A binder for this site on a putative pre-16S rRNA nuclease from Rhodothermales must cover a chemically mixed surface. Hydrophobic side chains on helices and loops lie close to acidic and basic ones, so burying the former means accommodating the latter. All structures and binding outcomes here come from computational prediction, and none is an experimental measurement.

Target sequence: MHSGRPRIVSVDYGERRVGLSIADPLRMFAQPLDTCSPEAAIEKLVAIHQSETIEVIVIGWPLEEEGSEGCATRHVNEYIRRLLSHMPDVNVVRWDERYTSEEAKVMLRGRSYRGKRGMVDQVAAGIILQEYLDAVSETTSPD

Starting binder: NRIKEALKELLKLLKIIHRNLNPDDKEARELFYELKDEVEEIAEEEEKGEEDEEEIMKKLKEIYREMLRLLLIILKRQQ

The predicted pose of the binder on its target:
Amino acid sequence: MHSGRPRIVSVDYGERRVGLSIADPLRMFAQPLDTCSPEAAIEKLVAIHQSETIEVIVIGWPLEEEGSEGCATRHVNEYIRRLLSHMPDVNVVRWDERYTSEEAKVMLRGRSYRGKRGMVDQVAAGIILQEYLDAVSETTSPD
Amino acid sequence: NRIKEALKELLKLLKIIHRNLNPDDKEARELFYELKDEVEEIAEEEEKGEEDEEEIMKKLKEIYREMLRLLLIILKRQQ
């Protein structure tokens, strides 16, 4: 086991591009990390897992507007299977709307439909990860 | 110290936002400097030791979320 606290990362999945974000070692803040292909994202996540250990991958869960699963969630599930084939000991958390603040929902609405390039996807992954970190820090440890 | 590490993270994000600011976007620039001023005020409060750590961390997390929002807006406008 590597010294230091295992990391939490997030994935904003798309068929062409994946946005990545990573929490600082103290798990306070989400840093936008990279935007790359789905294949390169797996390689980067594996490298991080080997050097610092990833405990959790938070992945966006793109429900239909009526709240049901569809093509987008099927693609995310396929990507999750690929992630777990490379990193079987990592916990994957599907981040759906019920865990997202109303402000964050507005910021994230329609991002994948715009087809923007560059940092947009990794910042979206950062917003997702920050919502997760804040939600976890608000809950009391059962210990 | 957690607050000093948090301030480092906010400063990193401020640099990224500043690098992506359009000089002609007055609204984004005003919001950027408001956020930067809030961070600086909290750094001064930390040196005095007048507020507890939990309250300071809560303020820093709220500012960080606003910084992420601003960065996303700026990036969307450039495309």

The 79-residue minibinder lays its third helix along the target from F29 to V120, while its first helix meets the target loop around F29. Each trial mutates the incumbent, the best design so far.

## Trial 1

R2A and L60M alter binder residues that graze target M28 and F29, respectively. Predicted affinity falls. Both replacements remain marginal, while the first helix loses packing on target L26 and D24 and the third gains contacts. These shifts offer no clear explanation.

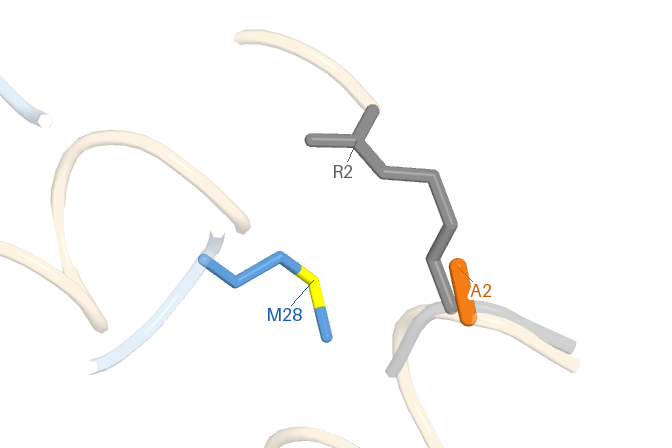
R2A beside target M28, with the old side chain gray, the new one orange and target residues blue. The close-ups each come from a single predicted structure, whose polar contacts are dashed; the text goes by what most predictions agree on, which may be fewer bonds.

## Trial 2

R65A removes salt bridges to target E103, E131 and D134, L71A shortens a contact with target V123, and Q79I replaces a hydrogen bond donor to the target R117 backbone. Predicted binding is much weaker, with no reliable placement of the binder. Trimming two interface side chains together may be responsible.

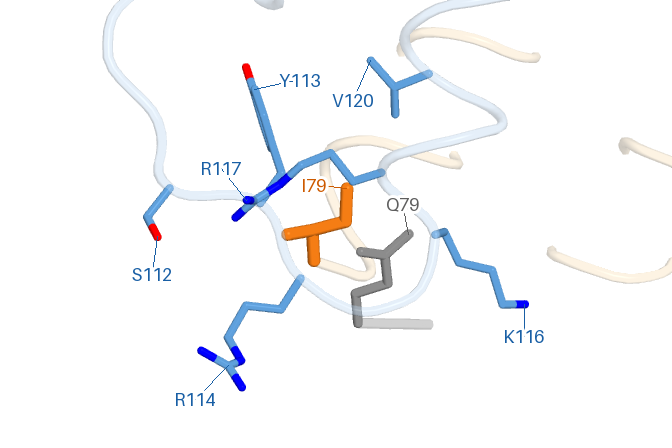
Q79I near target K116, R117 and V120.

## Trial 3

K12R and L60H change residues that brush target Q31 and F29, and R65Q neutralizes the salt-bridging arginine. The variant is predicted to bind far worse. Its pose is uncertain, but glutamine may give up the charge pairing without adding useful packing.

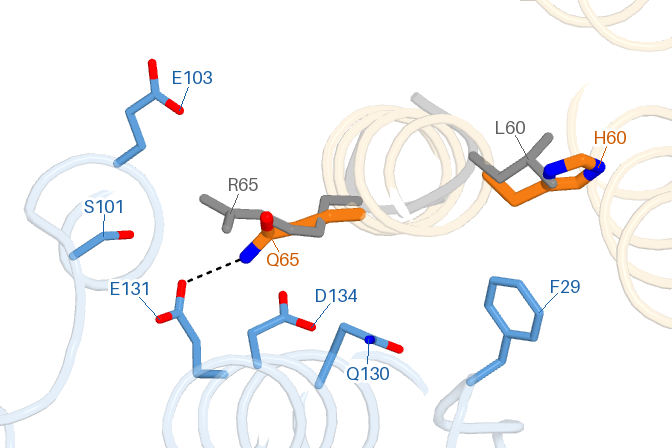
R65Q and L60H with target F29, E103, E131 and D134.

## Trial 4

K61M, R69P, L72R and L75I all lie in the third helix, where the original residues touch target F29, M107, M107 with V123, and M119 with V120, respectively. Predicted affinity falls sharply, and no dependable complex emerges. A helix-distorting proline and a charge facing hydrophobic residues are both plausible causes.

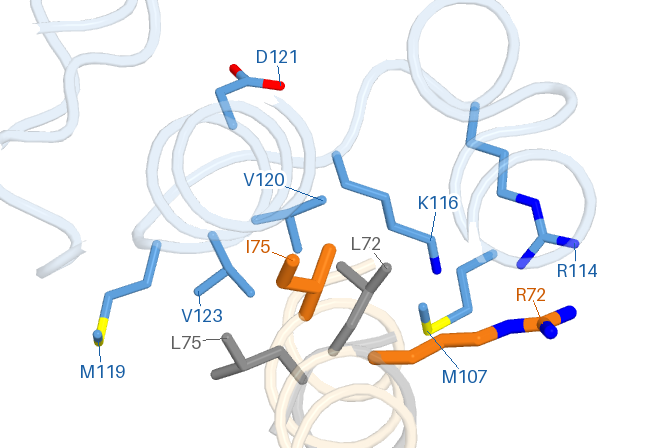
L75I and L72R, overlaid on the incumbent's pose, near target M107, M119, V120 and V123.

## Trial 5

E9D and L10I alter residues packed on target F29, with E9 also touching target D24, and R65P replaces the arginine. Predicted binding is weaker. Binder I10 keeps its contact, but D9 puts negative charge near target D24 without packing, and P65 only skims target Q130. Repulsion and lost contact probably both contribute.

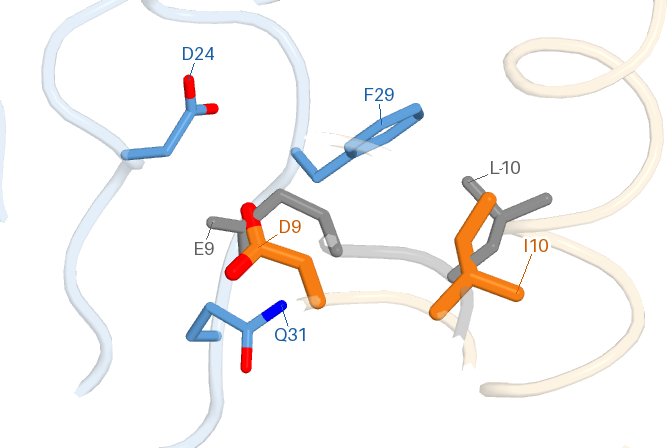
E9D and L10I beside target D24, F29 and Q31.

## Trial 6

E9Y replaces the glutamate against target D24 and F29, K61Q changes a lysine on target F29, and I73K alters a residue with no steady contact. Predicted affinity rises, and this variant becomes the incumbent.

Binder Y9 covers target D24, F29 and Q31, while Q61 packs on target M28 and F29 and hydrogen bonds to the M28 backbone. Binder K73 just reaches target M107. An uncharged ring beside an aspartate and a new backbone hydrogen bond could each help, though their effects are not separated.

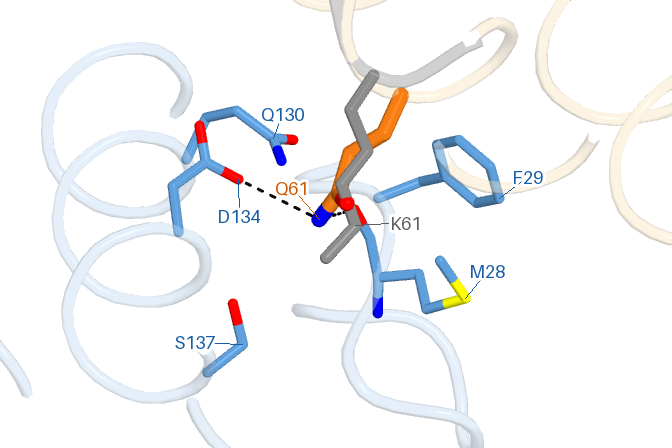
K61Q with target M28, F29 and D134.

## Trial 7

L75D replaces a leucine on target M119, V120 and V123, and Q79E changes a residue grazing target G115. Predicted binding is far weaker. Both acids touch target K116, and binder D75 hydrogen bonds to the target V120 backbone but loses V123. The cost of placing a carboxylate against hydrophobic residues likely outweighs these gains.

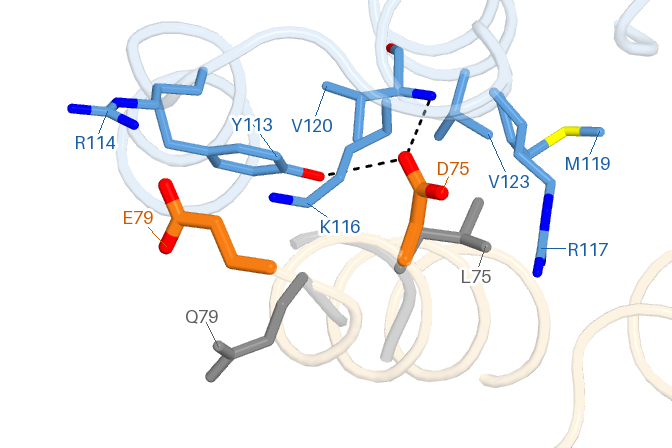
L75D and Q79E near target K116, M119, V120 and V123.

## Trial 8

R65L removes a salt bridge to target D134, L72V shortens a leucine on target M107, V120, V123 and I127, and K76Q replaces a lysine that hydrogen bonds to the target M107 backbone. The design is predicted to bind worse. Binder Q76 keeps that bond, and L65 packs on target I127, Q130 and E131, but V72 no longer reaches target V120. Shorter reach and uncompensated loss of polar contact at 65 may explain the decline.

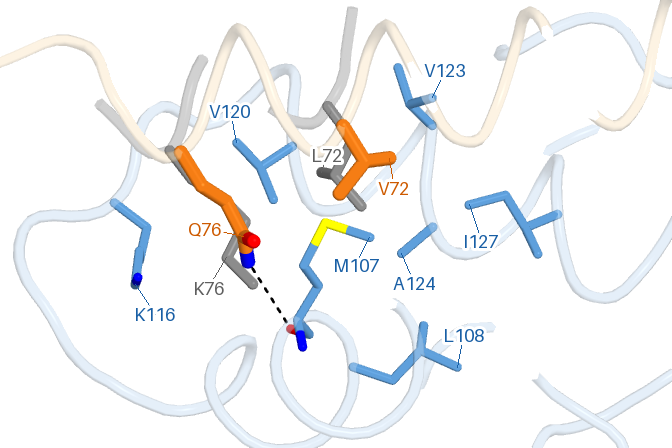
L72V and K76Q with target M107, V120, V123 and I127.

## Trial 9

A6Y, L60V and Y64F change residues packed on target F29, with Y64 also hydrogen bonding to the target A30 backbone. Predicted affinity falls steeply, leaving the binder's position unresolved. Phenylalanine lacks the hydroxyl for that bond, and a tyrosine at 6 may crowd the loop.

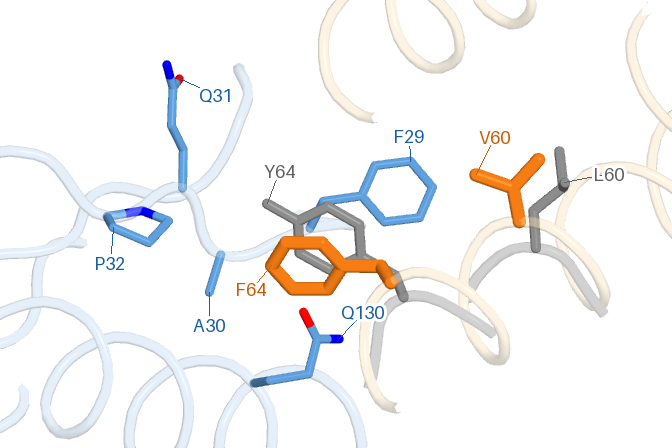
Y64F and L60V beside target F29, A30 and Q130.

## Trial 10

R65Y replaces the arginine on target Q130 and D134, and K76L replaces the lysine touching target K116 and the M107 backbone. Predicted binding is stronger, and both mutations are carried forward.

Binder Y65 packs on target I127, Q130 and E131 and hydrogen bonds to E131. Binder L76 covers target M107, R111 and V120, and K73 now pairs with target E103. The salt bridge at 65 is evidently dispensable. Tyrosine may suit this boundary because it combines leucine's packing with a polar tip, although K76L could account for the gain.

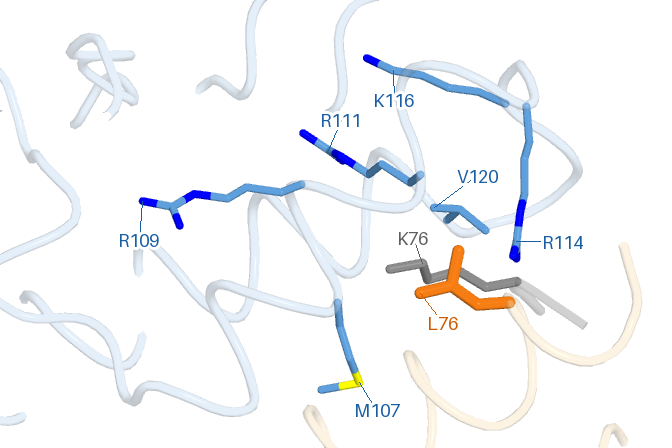
K76L near target M107, R111 and V120.

## Trial 11

E5Q changes a residue without steady contact, Y64V removes the ring on target F29, A30 and Q130, and L72P replaces the leucine on target M107, L108 and I127. The variant is predicted to bind much worse and has no trustworthy pose. It probably loses central packing and distorts the third helix.

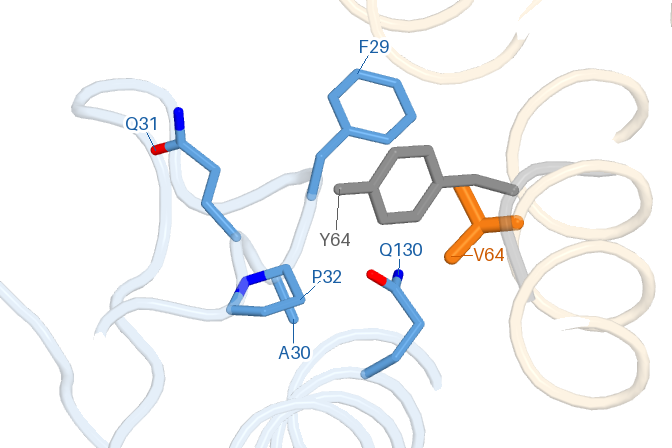
Y64V, overlaid on the incumbent's pose, with target F29, A30 and Q130.

## Trial 12

L10M alters a contact with target F29, while K12L and Q79R change residues grazing target Q31 and R117. Q61F replaces the glutamine that now hydrogen bonds to target D134 and the M28 backbone. Predicted affinity falls substantially.

Binder M10 keeps its contact, and L12 and R79 stay peripheral. Binder F61 packs on target M28 and F29 but forms neither hydrogen bond, and binder M57 and L60 lose F29. The ring may displace its neighbors while leaving polar groups unpaired.

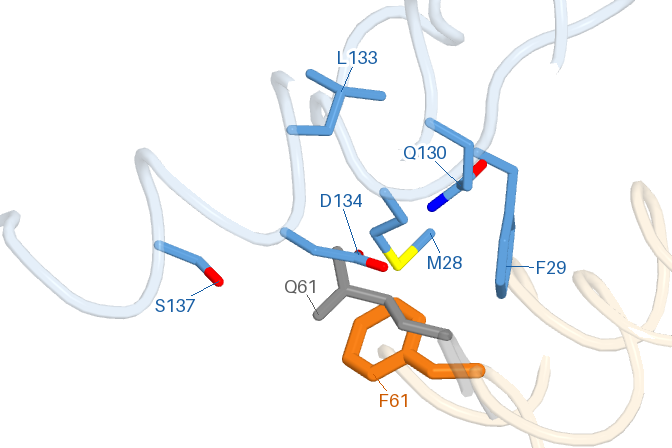
Q61F beside target M28, F29 and D134.

## Trial 13

Q61A removes the same hydrogen bonds, L71S replaces the leucine on target V123, and L76V shortens the one on target M107, R111 and V120. Predicted binding is much weaker, with no well-defined complex. Smaller side chains along the helix likely leave the interface underfilled.

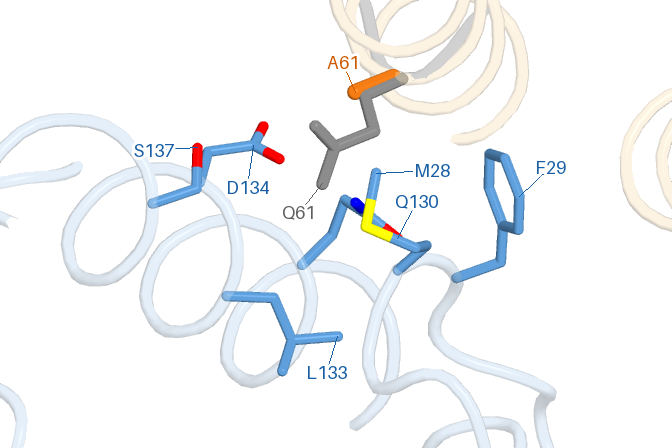
Q61A, overlaid on the incumbent's pose, near target M28, F29 and D134.

## Trial 14

L11K and N20H change first-helix residues that lack steady target contacts. Predicted affinity is essentially unchanged, so the incumbent stays. Binder K11 remains off the interface and H20 only brushes target M119, which probably explains the indifference.

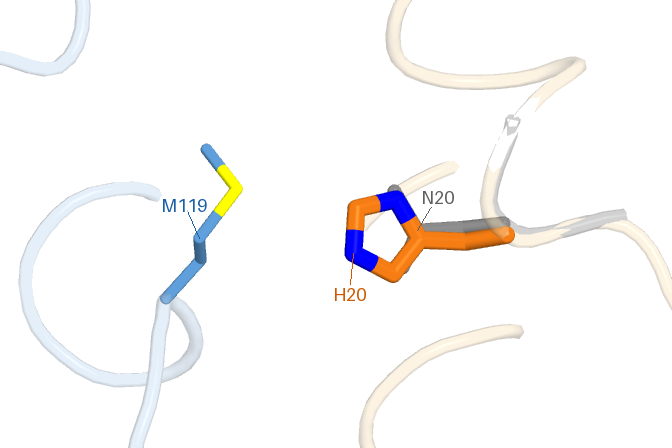
N20H near target M119.

## Trial 15

A6G trims a contact with target F29, N20H and K36H alter residues without steady contacts, and R69I removes a salt bridge to target E103. The design is predicted to bind better and becomes the incumbent.

Binder I69 packs on target I127, while G6 and H20 make only glancing contacts and H36 makes none. N20H was part of a neutral trial, and binder K73 still pairs with target E103. Added hydrophobic contact at 69 is therefore the likeliest explanation, though it is not isolated.

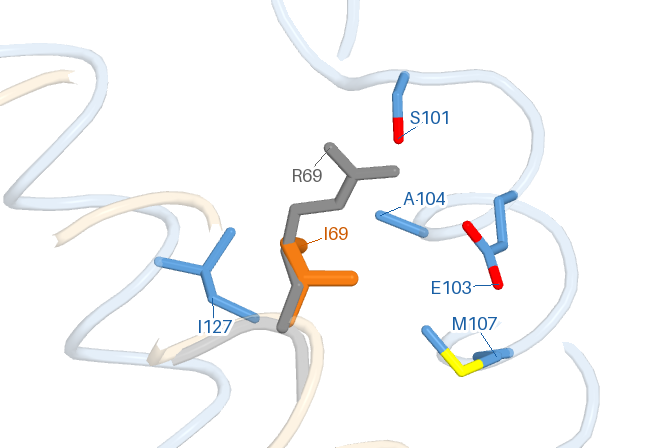
R69I with target E103, M107 and I127.

## Trial 16

K4D, E30A and L31R change residues away from the interface, and I16T alters one packed on target M119. Predicted binding stays about the same, and none is retained. Binder T16 preserves the contact, and the others still make none.

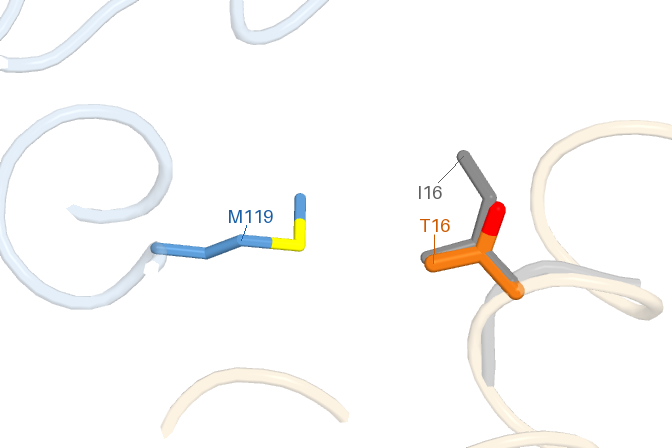
I16T beside target M119.

## What the target wants

The best design comes from trial 15 and carries A6G, E9Y, N20H, K36H, K61Q, R65Y, R69I, I73K and K76L. It is predicted to bind far better than the start, with a confidently modelled interface.

Final binder: NRIKEGLKYLLKLLKIIHRHLNPDDKEARELFYELHDEVEEIAEEEEKGEEDEEEIMKKLQEIYYEMLILLLKILLRQQ

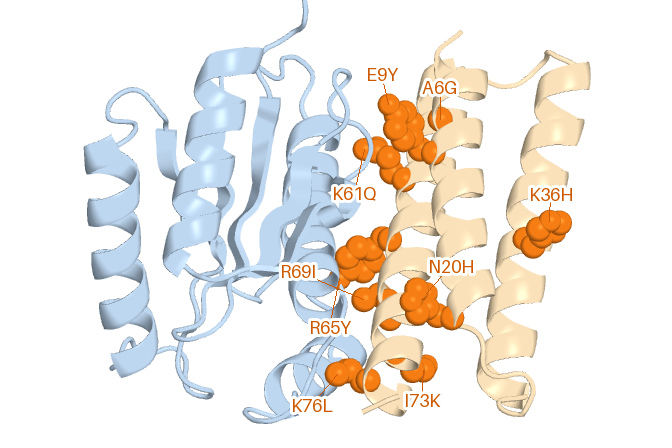
The final complex, with the target pale blue, the binder pale orange and side chains that differ from the start as orange spheres.

The predictions favor an unbroken third helix presenting large aliphatic side chains. Binder L68, I69, L71, L72, L75 and L76 cover the target patch around M107, M119, V120, V123 and I127. Around target F29, binder L10, M57 and L60 supply hydrophobic packing, and Y9 adds an uncharged ring beside target D24.

Where the surface turns polar, the favored binder residues both pack and pair: Q61 with the target M28 backbone and D134, Y64 with the target A30 backbone, Y65 with target E131, and K73 with target E103.

Because mutations arrive in groups, individual preferences remain inferences. The predictions argue against prolines in the third helix, charges at binder positions 72 and 75, an acid at 9, shortened leucines on the hydrophobic patch, and loss of the hydrogen-bonding groups at 61 and 64.